The target was an HTH marR-type domain-containing protein from Sphingobium.

Target sequence: MSFIEKKGGSAPPAGSGSKARPIGEQDALVSAELLLTLVRARRQYLDDFLDGDGPFWISIGLFIDGENGTETSMERVIEFADESIETSRYILRRLIDRHVVQQYRTGDGDVAYRLSAPFAVQFSRYLIQQTPHIRNAHARLT

Starting minibinder sequence: QRSEFIEELLELIESLLDKYEEILEELREKKKEDGDNEEIEEWERIIEQLIKYARRFARIMQRR

Predicted starting complex, target first:
């Protein structure tokens, strides 16, 4: 409320021009709507079987690595998750048990990870579906 | 097609990150001027979460 500037009311524009554009209630609403949309769409992709952001970030990292032809190590998965080693290993096991992630061995014999083909397709669709919402939020904040 | 999509999304996210960093700075200045309240603090949390997501996403996408 204390950030609210009435849109289209008698509020003068003069005071806000000497500083970065003033923050209003619409900026808060746009931002909250974007966050809610992304969280809800993420839940549809991964269900609610795991708490936190770790499963989401692992999926993004594996998707991007897969697109680039990069093989992903456990150390890199832990980096994506941004959780403790123990929590990251737990999340990864759950994703493997749910057939979201596949563990395999590289030509060099190293253990590596990738999204399963069905989930790579699903995640691509998810990202495509979120882009209009991100674009809309950007347009509304400028 | 796929590369063009990822590139567009990255550009959009980086631009949005710049906007949210600007908004966060203004929220913190407003908090100094008007004092603390729950609405401003909730706003900060929302914007900080979006910045966290945007930064992480950009870092992952750019490393390729």
């Amino acid at each position: 409320m204390s950030f609210i500037e009435k849109k289209g009311g008698s509020a003068p524009p003069a005071g806000s021009g000497s500083k970065a554009r003033p923050i209003g209630e619409q900026d808060a609403l746009v931002s909250a709507e974007l966050l809610l949309t992304l969280v809800r769409a993420r839940r549809q992709y991964l269900d609610d079987f795991l708490d936190g952001d770790g499963p989401f970030w692992i999926s993004i990292g594996l998707f991007i690595d897969g697109e680039n032809g990069t093989e992903t190590s456990m150390e890199r998965v832990i980096e994506f998750a941004d959780e403790s080693i123990e929590t990251s290993r737990y999340i990864l096991r759950r994703l493997i048990d749910r057939h979201v992630v596949q563990q395999y061995r590289t030509g060099d014999g190293d253990v590596a990870y990738r999204l399963s083909a069905p989930f790579a397709v699903q995640f691509s669709r998810y990202l495509i579906q979120q882009t209009p919402h991100i674009r809309n939020a950007h347009a509304r904040l400028t | 097609q796929r590369s063009e999509f990822i590139e567009e999304l990255l550009e959009l996210i980086e631009s949005l990150l710049d906007k949210y960093e600007e908004i966060l700075e203004e929220l913190r200045e407003k908090k100094k001027e008007d004092g603390d309240n729950e609405e401003i603090e909730e706003w900060e949390r929302i914007i900080e979460q979006l910045i966290k997501y945007a930064r992480r996403f950009a870092r992952i996408m750019q490393r390729r």

All structures and effects on binding described here were predicted by computer, and none was measured in a laboratory.

Round 1 made the mutation R2K in the binder's N-terminal loop, where arginine had rested against the target's E67. The mutation was expected to leave affinity about intact. The lysine only grazed the target's N68, so the arginine's packing seemed to contribute little, at least while the positive charge was kept. The starting design remained the parent, the best design so far and the one on which new mutations were made.

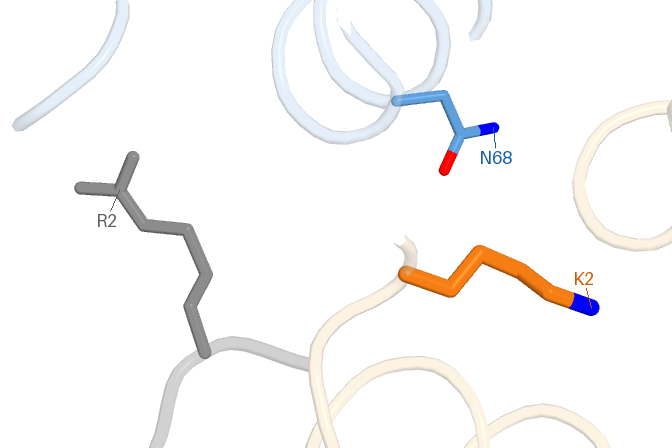
R2K near the target's N68, with the old side chain in gray, the new one in orange and the target residue in blue. These views use one predicted model apiece and draw its polar contacts as dashes; some don't hold up in repeat predictions, and the text doesn't count them.

Round 2 tried R2H/R56I. Binder R2 had touched target E67, while R56, in helix 2, had packed against the target's W57 and D82, hydrogen-bonded to the backbone of F80 and formed a salt bridge with D82. Judged against the parent, the variant's predicted hold was looser. It could not be placed reliably on the target, so its contacts were unknown. Isoleucine cannot make arginine's polar interactions, which offered a plausible cause, but neither mutation was tested alone. Both were dropped.

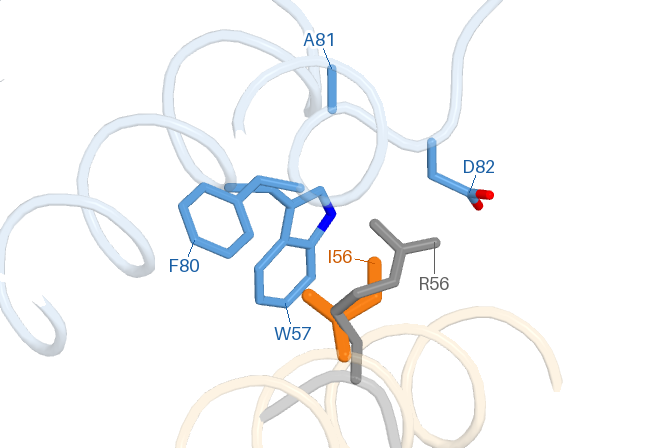
R56I with the target's W57, F80, A81 and D82.

Round 3 introduced L27R in helix 1, where leucine had lain against the target's F3 and I23. With L27R, the modelled binder appeared to bind about as tightly as before. The arginine traded those contacts for a salt bridge with target E25, perhaps exchanging one modest interaction for another. The parent was unchanged.

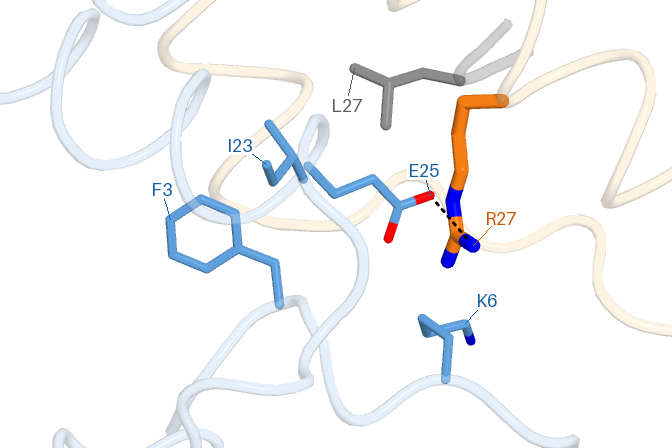
L27R among the target's F3, K6, I23 and E25.

Round 4 made A54F in helix 2, at an alanine with no consistent target contact. The variant was predicted to bind far more tightly than the parent. The phenylalanine reached the target's L34, L38 and I134, and probably filled a hydrophobic space that a methyl group had left empty. Elsewhere, binder K19 gained packing and a backbone hydrogen bond with target H138. Binder R56 lost its salt bridge with target D82, suggesting that this charge pair was dispensable. The A54F design became the parent.

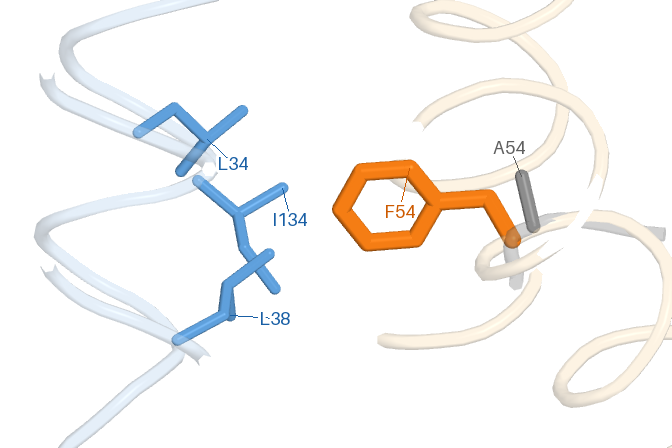
A54F beside the target's L34, L38 and I134.

Round 5 tested L27K, at a leucine that in the new parent touched target I23. With the lysine present, the computed hold on the target stayed about level. The new side chain only brushed I23. Together with L27R, this suggested that a hydrophobic residue was not required here. The mutation was not kept.

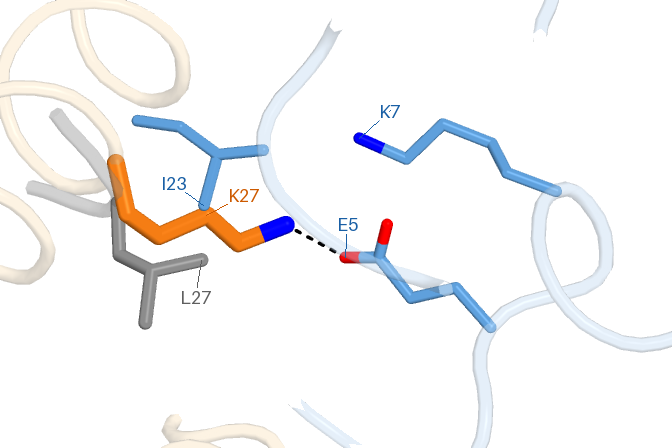
L27K with the target's E5, K7 and I23.

Round 6 combined I6A/F57Y. In helix 1, I6 had leaned on target E67, and in helix 2, F57 had sat against the target's W57, I60 and L127. Mutated this way, the binder was predicted to bind far less strongly. The alanine made no lasting contact, while the tyrosine kept the same neighbors as phenylalanine. Burying a hydroxyl among nonpolar side chains costs it its hydrogen bonds to water, which may have hurt, but so may the lost isoleucine packing. The pair was discarded.

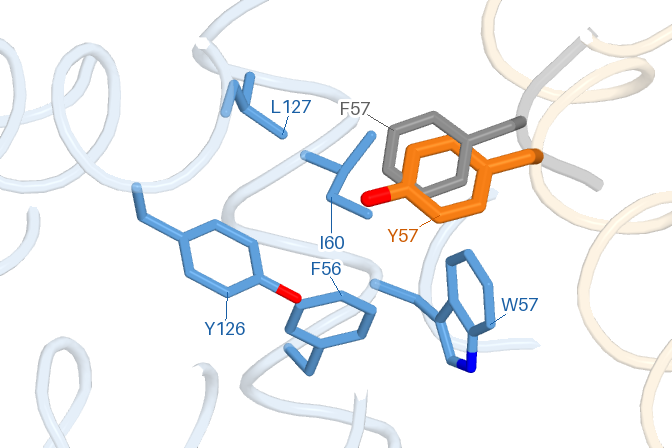
F57Y among the target's F56, W57, I60, Y126 and L127.

Round 7 tried F5L/R64I. In helix 1, F5 had packed against the target's L127 and I128, whereas the binder's C-terminal R64 had only skimmed target T70. The mutations were expected to lower affinity greatly. The leucine reached I128 but no longer L127, and the isoleucine found no regular partner. Loss of the broad aromatic ring seemed the likelier cause, although the terminal mutation could have contributed. The parent stood.

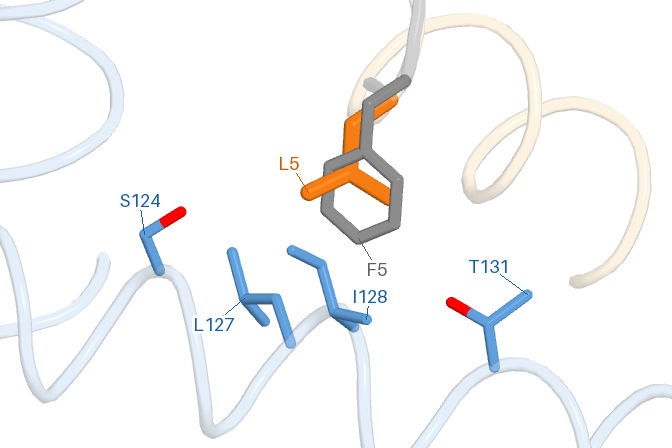
F5L near the target's S124, L127, I128 and T131.

Round 8 made I23M/E26Q in helix 1. The binder's I23 had touched the target's I23 and L141, and binder E26 had hydrogen-bonded to the backbone of target I23. Compared with the parent, the modelled hold was neither clearly firmer nor looser. Methionine kept the same partners, and glutamine met target F3 and hydrogen-bonded to the backbone of target R21 and I23. Binder K19, however, lost its contacts with target H138, so gains and losses may have cancelled. The variant was set aside.

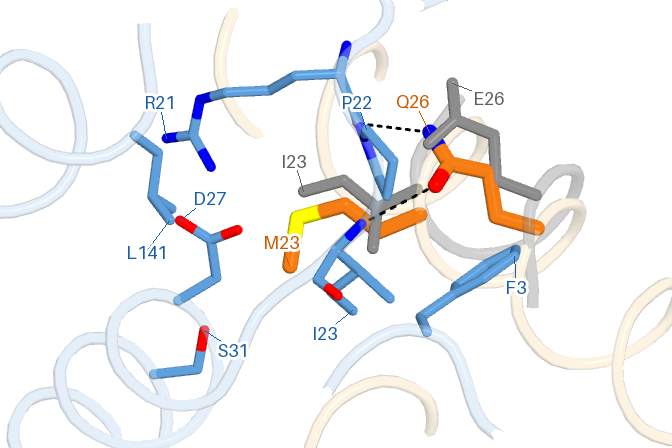
I23M/E26Q with the target's F3, R21, P22, I23, D27, S31 and L141.

Round 9 tested Q1H/E26Q. The binder's N-terminal Q1 had made only glancing contact with target E67 and N68, and E26 had its hydrogen bond to the backbone of target I23. With this pair, the binder appeared in the prediction to bind more tightly. The histidine scarcely reached N68, while the new glutamine packed against I23 and hydrogen-bonded to the backbone of R21 and I23 on the target. An amide can donate as well as accept hydrogen bonds, which may have suited this loop. Yet E26Q had brought no gain beside I23M, so it could not take the credit alone. Both mutations joined A54F in the parent.

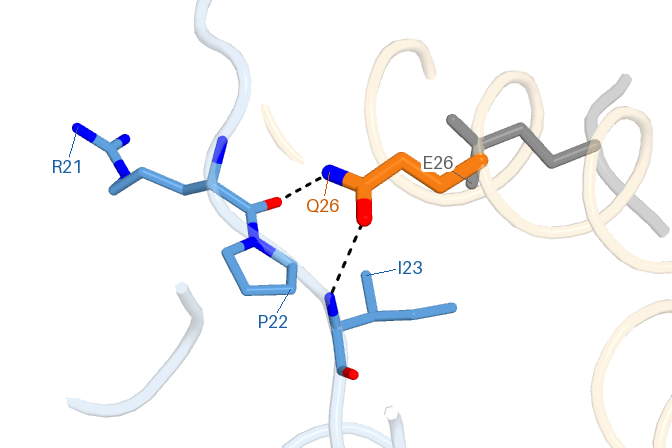
E26Q beside the target's R21, P22 and I23.

Round 10 introduced E44I/F57M in helix 2. E44 had made no regular target contact, while F57 had touched the target's F56, W57, I60 and L127. The variant was predicted to bind more tightly than the parent. The isoleucine also stayed clear of the target, and the methionine kept W57, I60 and L127 but lost F56, so the contacts did not explain the gain. Flexible, nonpolar methionine may have fitted this patch better than a rigid ring, or E44I may have acted through the binder's own fold. Both were carried forward.

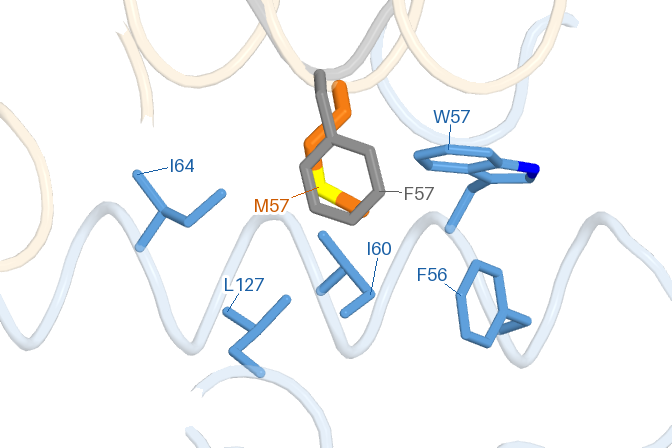
F57M among the target's F56, W57, I60, I64 and L127.

Round 11 made E11D/R64S, in helix 1 and at the C-terminus, where neither old residue had consistently touched the target in this parent. With both mutations present, the binder's grip was predicted to hold about steady. The aspartate stayed off the target, the serine grazed target T70, and binder S15 lost its hydrogen bond to target H138. This tolerance at position 64 also pointed toward F5L as the trouble in round 7. The parent was retained.

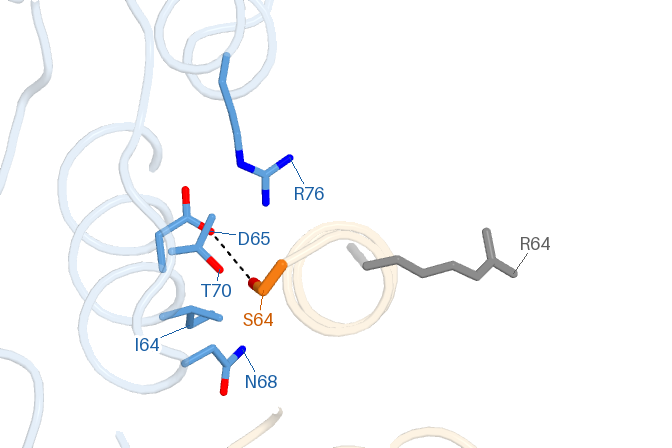
R64S near the target's I64, D65, N68, T70 and R76.

Round 12 tried K30M in helix 1, at a lysine with no stable partner on the target. So mutated, the binder was expected to bind about as strongly as before. The methionine settled against target I23, but other binder residues already touched that loop residue, and further packing probably added little. The mutation was not adopted.

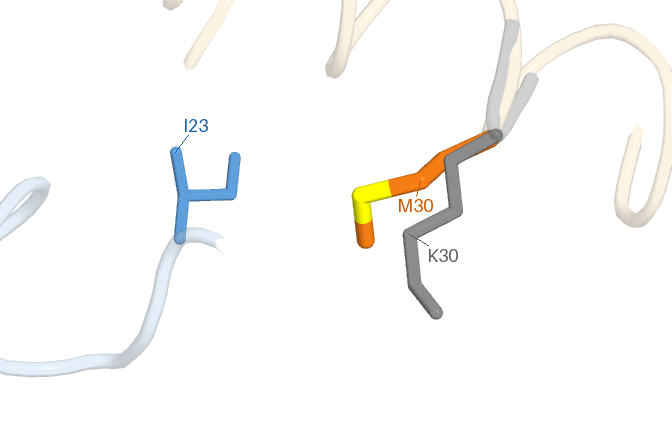
K30M beside the target's I23.

Round 13 combined W43H/K52S in helix 2. W43 had rested on target A28, and K52 had made no lasting contact. The mutations were expected to leave affinity essentially intact. Histidine touched the target's D27 and A28, and serine stayed clear. The binder's I23, Q26 and L27 all lost their packing against target I23, another hint that packing on this loop mattered little. The parent stayed as it was.

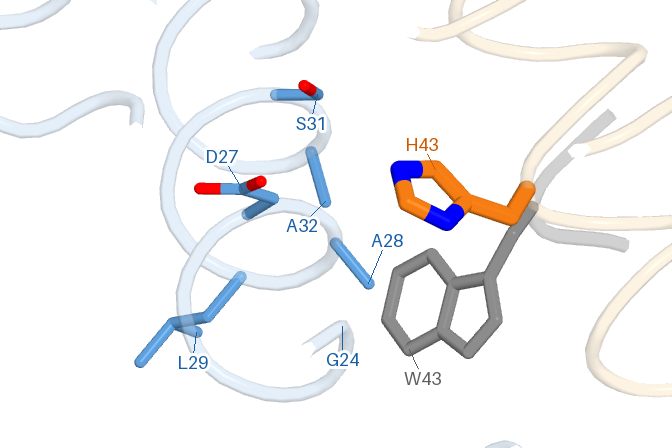
W43H with the target's G24, D27, A28, L29, S31 and A32.

Round 14 tested L16V in helix 1, where leucine had lain against target H138. Judged against the parent, the computed hold was much the same. Valine touched the target's I134 as well as H138, while binder S15 again lost its hydrogen bond to H138. A smaller hydrophobic side chain seemed adequate here, but it was not carried forward.

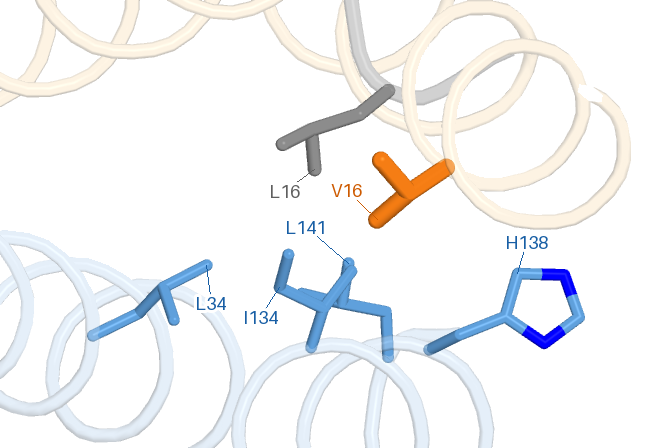
L16V near the target's L34, I134, H138 and L141.

Round 15 made S3P/W43H. In the binder's N-terminal loop, S3 had touched target E67 and hydrogen-bonded through its own backbone to target N68, while W43 had rested on target A28. The modelled binder appeared to bind about as tightly as the parent. Proline, which has no backbone NH, kept the E67 contact but not the hydrogen bond. Histidine packed against the target's D27 and A28 and hydrogen-bonded to the backbone of A28. As in round 13, a smaller ring seemed sufficient at position 43. Neither mutation was kept.

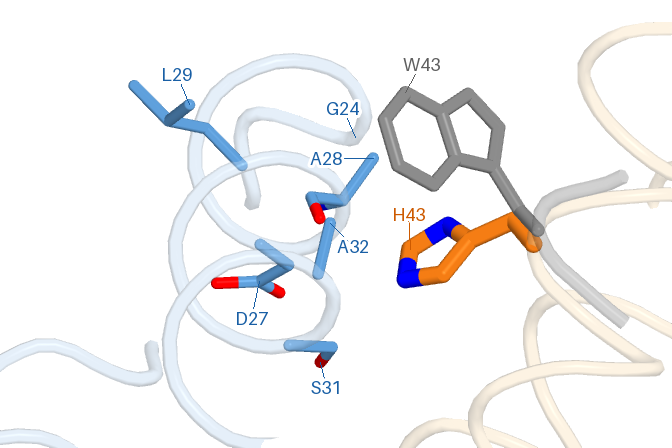
W43H in the S3P/W43H variant, with the target's G24, D27, A28, L29, S31 and A32.

Round 16 tried Q26N/L50I. Binder Q26 had leaned on target I23, and L50, in helix 2, on the target's S31, L34 and L35. The variant was predicted to bind about as well as the parent. The shorter asparagine lost steady contact with the target, while isoleucine kept all of leucine's partners, probably preserving the more important packing. The parent was not replaced.

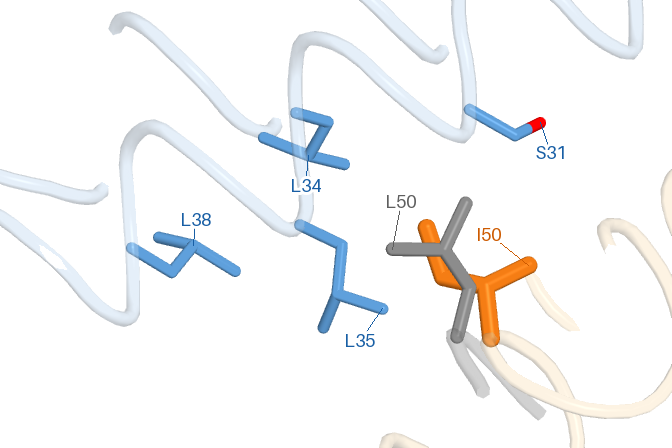
L50I among the target's S31, L34, L35 and L38.

The best design overall came from round 10 and carried Q1H/E26Q/E44I/A54F/F57M. It was predicted to bind far more tightly than the starting design, with a confidently modelled interface.

Final sequence: HRSEFIEELLELIESLLDKYEEILEQLREKKKEDGDNEEIEEWIRIIEQLIKYFRRMARIMQRR

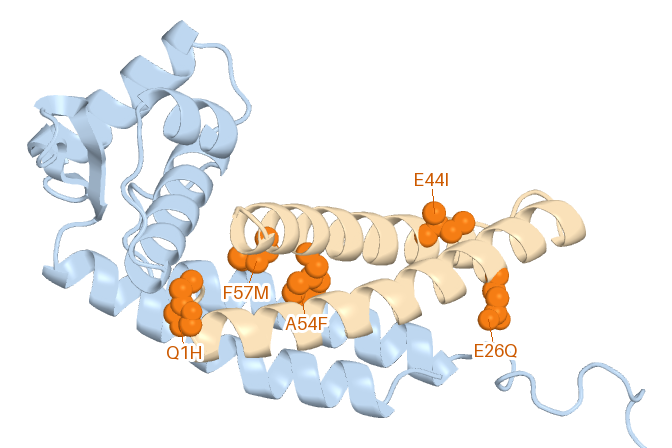
The final complex, with the target in pale blue, the binder in pale orange and the side chains that differ from the start as orange spheres.

The predictions favored, above all, nonpolar packing against the target's helices. The clearest case was a large hydrophobic side chain at binder position 54, where phenylalanine reached target L34, L38 and I134. On the less certain evidence of paired mutations, they also favored phenylalanine at position 5 against target L127 and I128, isoleucine at 6 against target I64 and E67, and methionine at 57 against target W57, I60 and L127. Leucine or valine served at 16, and leucine or isoleucine at 50. The binder's L12, Y20, I46, Y53 and I60 also lined the interface but were never varied.

Among polar residues, the favored design had arginine at 56, hydrogen-bonded to the backbone of target F80 and A81. Glutamine at 26 was part of a predicted gain, though it did not appear essential, and binder positions 27, 30 and 43 tolerated the changes tried. With the caveat that each came with a second mutation, the predictions argued against shrinking F5 or I6, adding a hydroxyl at 57, or replacing R56 with a nonpolar side chain.